# Shaping a minibinder against ribosomal protein bL17

The starting design is an 84-residue helical minibinder that lies across the strands of bL17, a protein of the large ribosomal subunit of Thermotoga maritima. Every structure and binding effect described here is computed, and none has been measured.

Target sequence: MRHRVKRHKLGRYGSHRKSLLRNLSREIVEHGSIVTTTAKAKALKTFMDKLVSKAIEAATTDDRARSVHLRRQINAVLGDRRLTNKLVDEIAKNYVGRRGGYVRVLRIGFRRGDAAEMSLVQLVEASSQEG

Starting design: MAAEANRLFFDLIEEWRKGRSEEEIVDEFERFVRRVSAEDLREVLRKMRGGARRVEEADVPERAKRVVRRLVEVIERVLEEKEQ

The two are predicted to dock like this:
């Protein structure tokens, strides 16, 4: 039936979307910010807020087995051990005690060509003066 | 105050996109930034320079690049004044 065909297309579309979000997530972890289309930026914000939340738990839990498990899950998403370690060991520590809102999206204008709306996506700065 | 400065940066650019004048948002940003400590300004500046570089490299209108650049320049100028 047509529904099964749509389900298979959605499955492959889902894999493509995960690869796209992986690449964009790597950019955010590496550089702190990217510019992309607003549609991708909104999806990336949701995705990154969850990923950062997981990294914070990995960095702060007393349960070593859970910490290792969470780090493996993050690495499966990023596909890069250096960036996984940077996210857990460096970036996440800036957000301990914060409940969400780790990534912001700013609409900045329309590109020429197809006039797609473009957004800046950025890791928010931590206000940790307490060290 | 670093988080508040970054939030205001984003909010003012949204207001500019909705029709508020570039001069008004730059002036409002400067009034706020002058109340922020040098330490917090250094933190926010590092992040905002990274974002501004991404915007400069992006395929977006020159007027958007200018607005972002001007807001970063406010931070730079005020920080320099506070460190004299």

On the binder's first helix, Asn6 hydrogen-bonds to target Arg104 and Gln122, Phe10 and Ile13 cover target Leu106, and Arg17 reaches target Arg107 and Ile108. The third helix runs from Lys47, beside target Glu125, to Arg54, beside target Ser33. The following loop sets binder Val60 against target Ile108 and Met118. Each variant is made from, and compared with, the working design, meaning the best one so far.

## The first and third helices on the target's strands

The sequence with arginine 54 changed to tyrosine is predicted to bind more loosely. Binder Arg54 rests on target Ser33 and Ile34, whereas the tyrosine variant cannot be placed reliably on the target. A long, flexible polar side chain may suit this spot better than a rigid ring. Arginine stays.

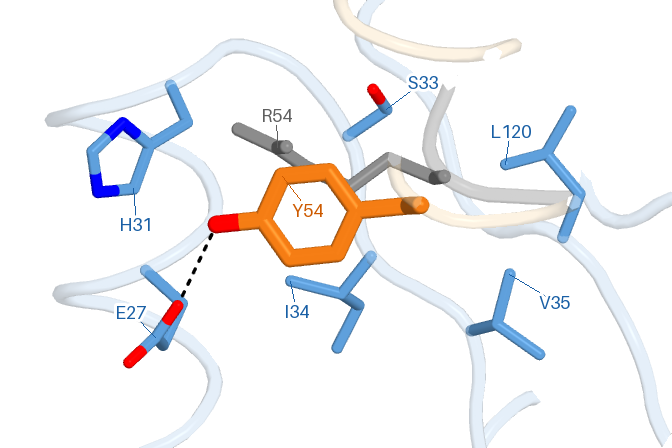
Arginine 54 to tyrosine, with the old side chain gray, the new one orange, and target residues including His31, Ser33 and Ile34 blue. Throughout, dashed lines are the polar contacts of just the one model drawn; the description keeps to bonds found in a majority of the models.

Changing alanine 2 to tyrosine, arginine 17 to isoleucine and lysine 47 to leucine seems to hurt predicted binding badly. Binder Ala2 only grazes target Glu125, but Arg17 forms a salt bridge with target Glu117, and Lys47 lies against Glu125. The variant has no dependable pose. Losing charged side chains near target acids could matter, though no single replacement can be blamed, and none is kept.

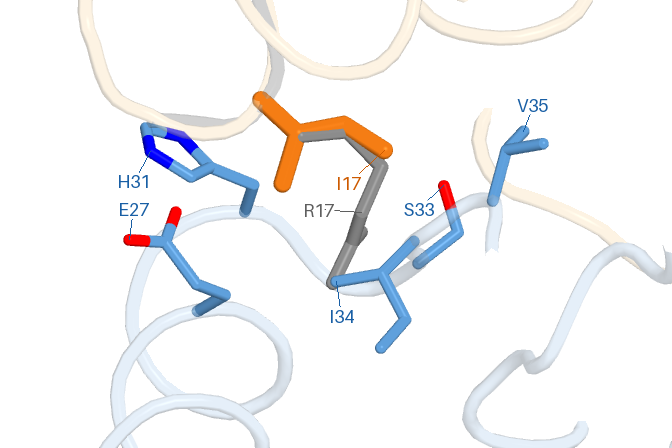
Arginine 17 to isoleucine, with the old binder laid onto the new pose near target Glu27, His31 and Ser33.

The mutant combining lysine 18 to glycine, methionine 48 to glutamate and glycine 51 to leucine looks like an improvement in predicted binding. Binder Gly51 hardly reaches the target, while Leu51 settles against target Leu120, plausibly filling a gap with nonpolar surface. Neither Gly18 nor Glu48 makes a lasting contact.

The binder also shifts. Its Asp11 and Glu14 form salt bridges with target Arg104, while its Arg17 lets go of target Glu117. The gain cannot be divided among the replacements, and all three enter the working design.

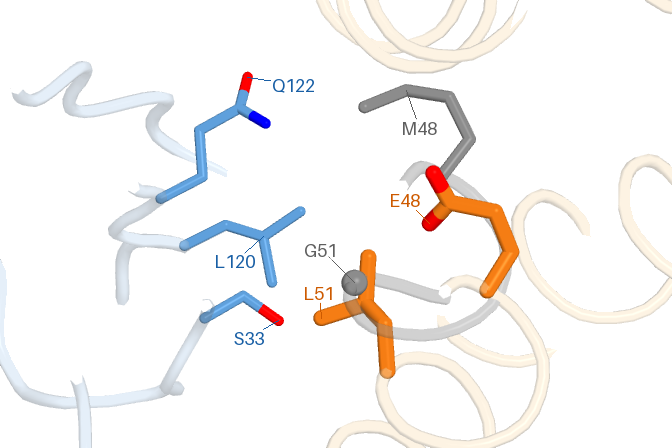
Glycine 51 to leucine and methionine 48 to glutamate, beside target Ser33, Leu120 and Gln122.

## Around target Arg104, Ser33 and Arg111

The glutamate 14 to tryptophan variant, set against the working design, is a weaker binder in the prediction. Both side chains touch target Leu106, but tryptophan cannot keep the salt bridge to target Arg104. Charge pairing appears to be worth more here than a large aromatic surface, and Glu14 remains.

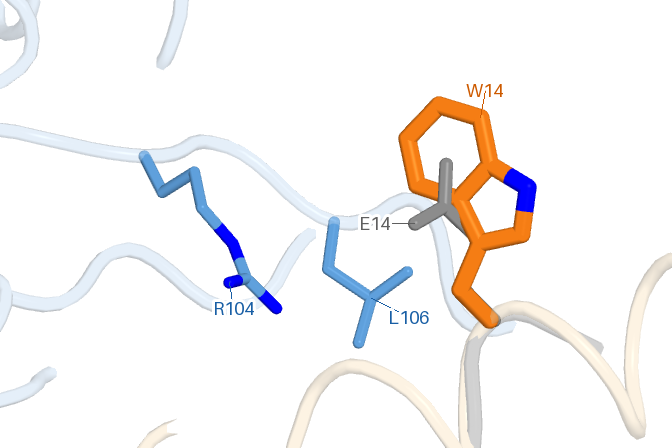
Glutamate 14 to tryptophan, with target Arg104 and Leu106.

With phenylalanine 10 changed to tyrosine and aspartate 59 to serine, the sequence is expected to bind less tightly. Binder Tyr10 gains a hydrogen bond to target Ser33, and binder Ser59 gains one to target Arg111. However, neither position 10 nor Leu51 now rests on target Leu120. New hydrogen bonds must displace bonds to water, so they may not repay the lost nonpolar packing. Both replacements are dropped.

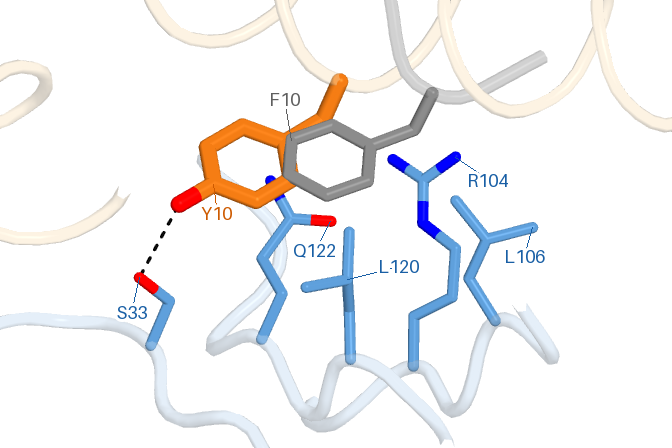
Phenylalanine 10 to tyrosine, near target Ser33, Leu120 and Gln122.

Together, glutamate 14 to phenylalanine, valine 33 to leucine and aspartate 59 to glutamate appear to harm computed binding severely. In the working design, Glu14 pairs with target Arg104, Asp59 leans on target Arg111, and the binder's own Val33 has no regular target partner. The variant's contacts are uncertain, but a ring at position 14 again removes the acid, which may contribute. The working design is unchanged.

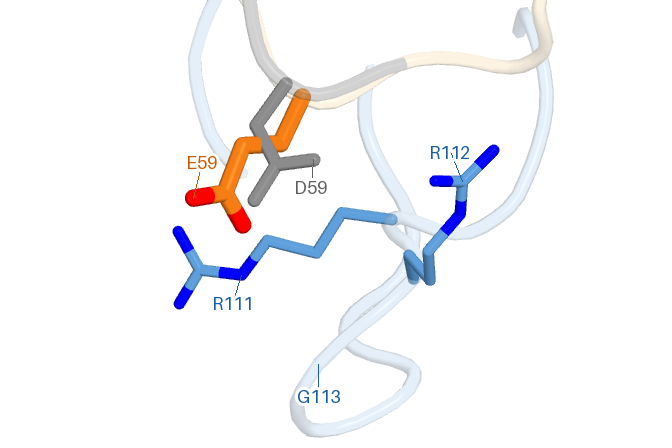
Aspartate 59 to glutamate, beside target Arg111, Arg112 and Gly113.

The mutant carrying aspartate 11 to glutamate, arginine 54 to asparagine and alanine 64 to tyrosine looks like a long step backward in modelled binding. Binder Asp11 pairs with target Arg104, Arg54 now touches target His31 and hydrogen-bonds to target Ser33, and Ala64 brushes target Ile108. Asparagine could be too short or tyrosine too bulky, but no trustworthy pose emerges to settle the matter. None is retained.

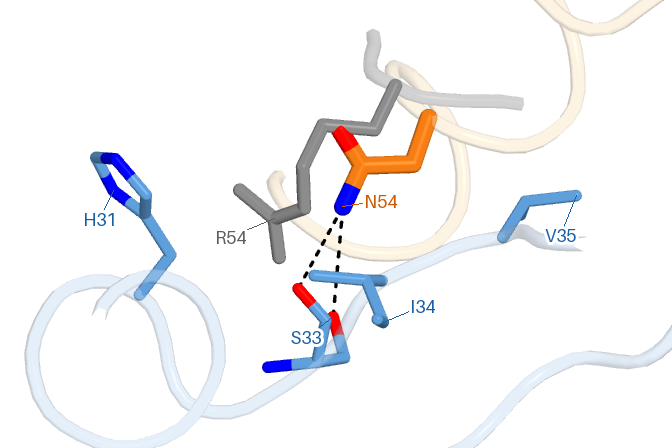
Arginine 54 to asparagine, with target His31, Ser33, Ile34 and Val35.

## From target Glu125 across to Leu106

The lysine 47 to valine variant is predicted to bind about as well as the working design. Binder Lys47 forms a salt bridge with target Glu125, while valine only skims Glu125 and Gln122. Meanwhile, binder Ala3 gains contact with target Ala126, and binder Asn6 hydrogen-bonds to the Glu125 backbone. The salt bridge may be worth little, or these adjustments may offset its loss. Lysine stays.

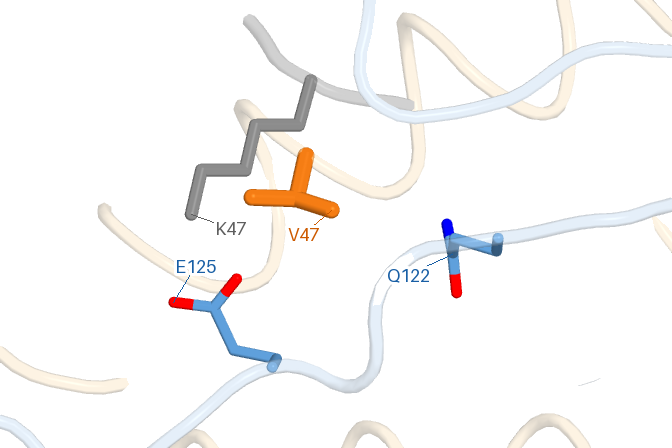
Lysine 47 to valine, next to target Gln122 and Glu125.

The sequence with phenylalanine 10 changed to leucine is computed to bind slightly more tightly. Binder Phe10 lies on target Leu120 and Gln122, whereas Leu10 meets target Arg104 and Leu106. The smaller, branched side chain may fit better against that leucine and the arginine's hydrocarbon stem. Binder Lys47 also gains a hydrogen bond to the backbone of target Leu123, though binder Arg54 loses one to target Ser33. Leu10 joins the working design.

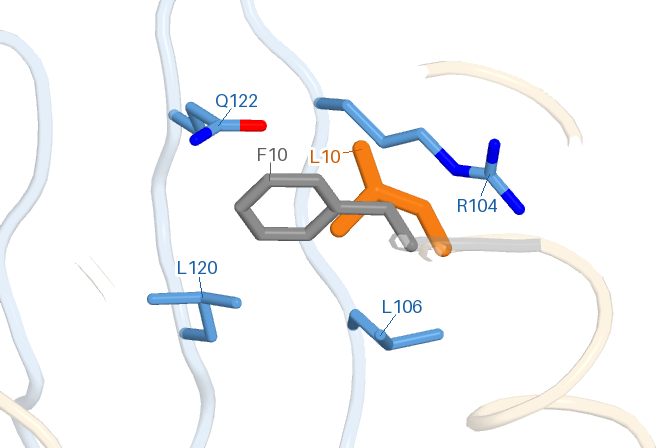
Phenylalanine 10 to leucine, among target Arg104, Leu106, Leu120 and Gln122.

Changing leucine 10 to aspartate and proline 61 to tyrosine seems to damage predicted binding greatly. Binder Leu10 covers target Arg104 and Leu106, and binder Pro61 sits on target Gly109 and Phe110. The variant finds no convincing placement. Burying a charge against Leu106 could be costly, as could loosening the loop by removing proline. Neither replacement is kept.

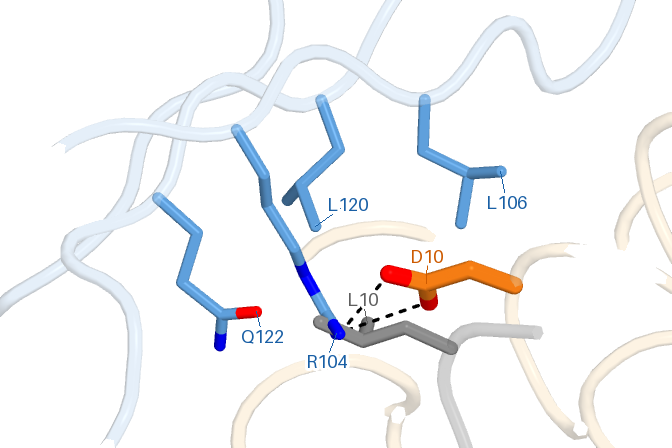
Leucine 10 to aspartate, with target Arg104, Leu106, Leu120 and Gln122.

The mutant with asparagine 6 to arginine, leucine 10 to alanine and glutamate 48 to histidine looks like a major setback for computed binding. Binder Asn6 hydrogen-bonds to target Gln122, which binder Glu48 only just reaches. The new pose is too uncertain to read. Alanine would offer Leu106 much less surface than leucine does, and arginine may not reproduce asparagine's close polar fit. All three are set aside.

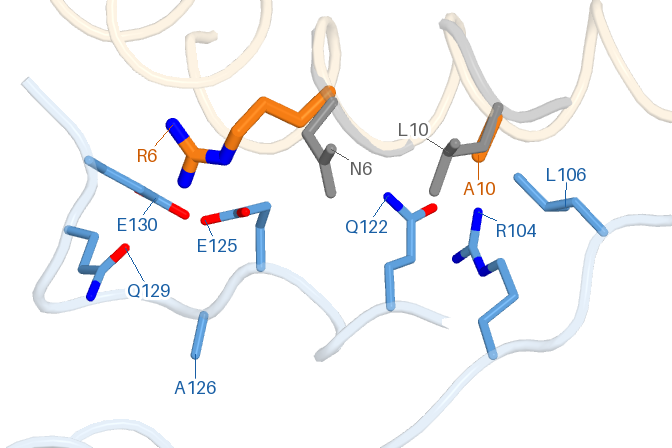
Leucine 10 to alanine and asparagine 6 to arginine, near target Arg104, Leu106, Gln122 and Glu125.

The variant pairing alanine 3 to asparagine with alanine 64 to tyrosine is a far weaker predicted binder than the working design. Binder Ala3 rests against target Glu125 and Ala64 lightly touches target Ile108, but the variant yields no reliable complex. Both variants containing Tyr64 fare very poorly, suggesting limited room there, although that replacement is never tested alone. The alanines stay.

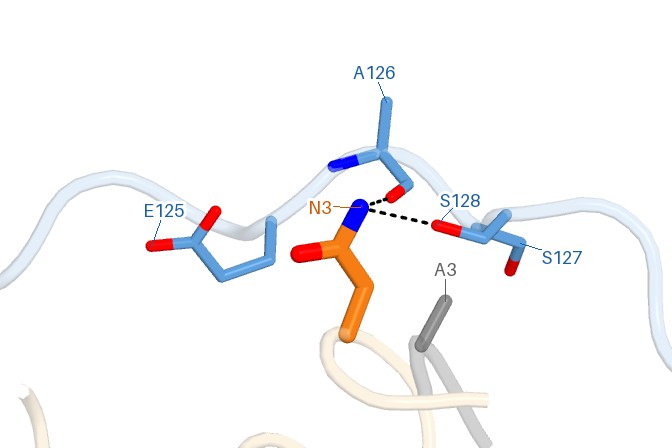
Alanine 3 to asparagine, alongside target Glu125, Ala126, Ser127 and Ser128.

With leucine 10 changed to tyrosine, aspartate 11 to glutamate and aspartate 59 to tyrosine, the sequence is expected to bind much more loosely. Binder Leu10 and Asp11 both engage target Arg104, and Asp59 meets target Arg111. No clear pose results. Glutamate keeps the charge but adds length, and the tyrosines add bulk, so a poorer fit at either site is possible. The working design stands.

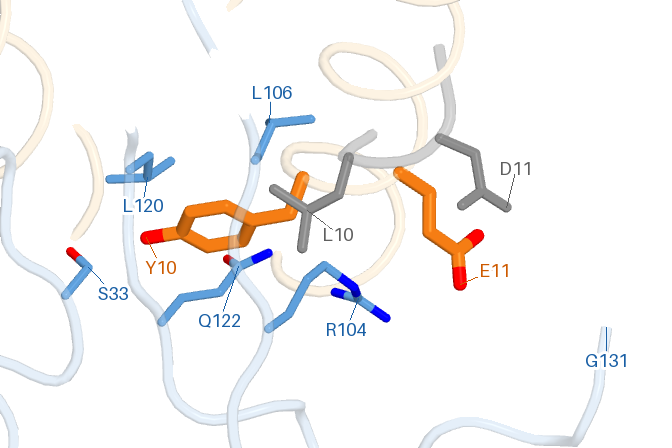
Leucine 10 to tyrosine and aspartate 11 to glutamate, near target Ser33, Arg104 and Leu106.

## The charged rim at target Glu125 and Arg98

Changing valine 26 to leucine and glutamate 43 to serine seems to help predicted binding greatly. Binder Glu43 holds a negative charge close to target Glu125, while neutral Ser43 merely brushes it. Binder Leu51 also gains contact with target Ser33. Relief of repulsion is a reasonable explanation. Position 26 makes no persistent target contact with either side chain, but it could contribute through the binder's fold. Both replacements are carried forward.

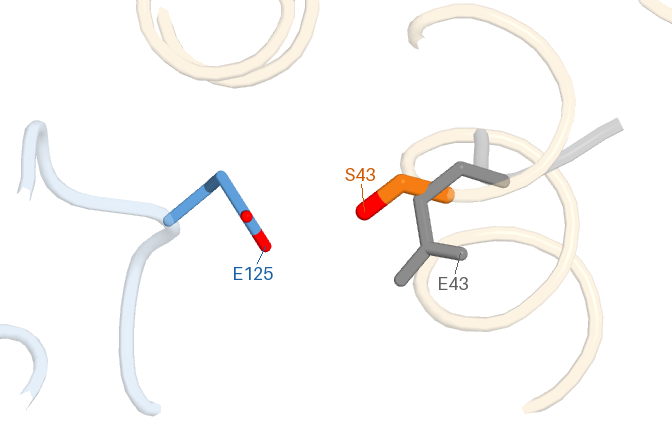
Glutamate 43 to serine, beside target Glu125.

The arginine 7 to glutamine mutant looks like a step backward in modelled binding. Binder Arg7 lies near the similarly charged target Arg98, whereas Gln7 scarcely touches Arg98 and Arg104. Removing that repulsion might be expected to help, so the local contacts do not explain the result. Elsewhere, binder Ile13 leaves target Leu106 and Leu51 leaves target Ser33, which may be the cost. Arg7 remains.

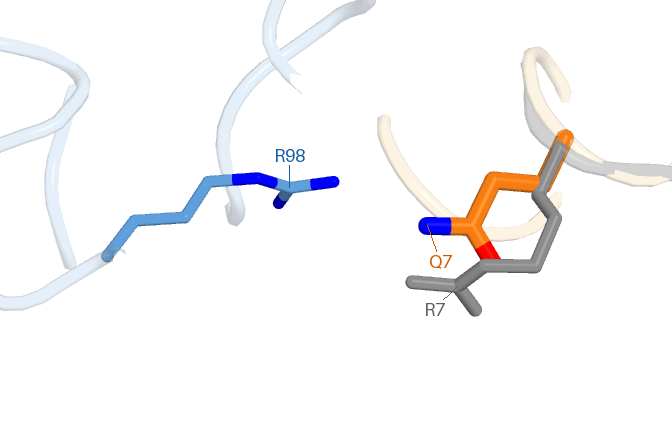
Arginine 7 to glutamine, with target Arg98.

The variant combining alanine 2 to asparagine and lysine 47 to leucine is predicted to be a weaker binder than the working design. Binder position 2 touches target Glu125 either way. Leu47 preserves the packing against target Gln122 and Glu125 but loses lysine's salt bridge and its hydrogen bond to the Leu123 backbone. Because valine is tolerated at 47 in an earlier working design, the salt bridge alone is a doubtful explanation, and the newer backbone bond or Asn2 may matter. Neither replacement is adopted.

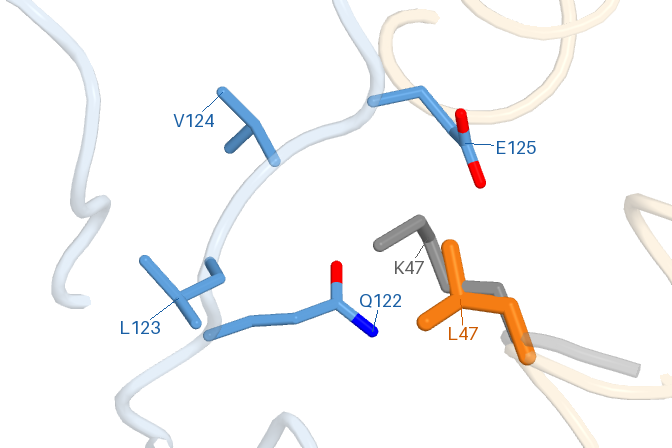
Lysine 47 to leucine, along target Gln122, Leu123, Val124 and Glu125.

## The whole interface

The best design carries phenylalanine 10 to leucine, lysine 18 to glycine, valine 26 to leucine, glutamate 43 to serine, methionine 48 to glutamate and glycine 51 to leucine. It is predicted to bind far better than the starting design, with a well-defined modelled interface.

Final design: MAAEANRLFLDLIEEWRGGRSEEEILDEFERFVRRVSAEDLRSVLRKERGLARRVEEADVPERAKRVVRRLVEVIERVLEEKEQ

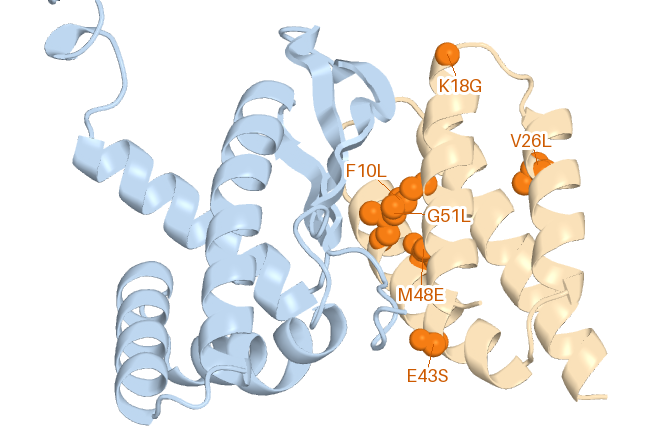
The final complex, with the target pale blue, the binder pale orange, and side chains that differ from the start as orange spheres.

The predictions favor moderately sized nonpolar side chains over the target's strands. Binder Leu10 and Ile13 cover target Leu106, Leu51 covers target Leu120, and Val60 meets target Ile108 and Met118. Of these, only Leu10 is tested alone, and its advantage over phenylalanine is slight.

Around that center, they favor matched polar partners: acids at binder positions 11 and 14 for target Arg104, and arginine at 54 beside target Ser33. In the final model, binder Asn6 and Glu48 hydrogen-bond to target Gln122, Lys47 reaches the backbone of target Leu123, and Asp59 pairs with target Arg112. A small neutral residue at binder position 43, introduced together with Leu26, is preferred to an acid facing target Glu125.

The predictions disfavor aromatic rings in place of binder Glu14 or Arg54. Less certainly, since the evidence comes from combined replacements, they disfavor bulk at 64 and tiny, charged or hydroxyl-bearing residues at 10. They also prefer binder Arg7 to glutamine, so a nearby like charge is a reason to test a replacement, with no guarantee that removing it helps.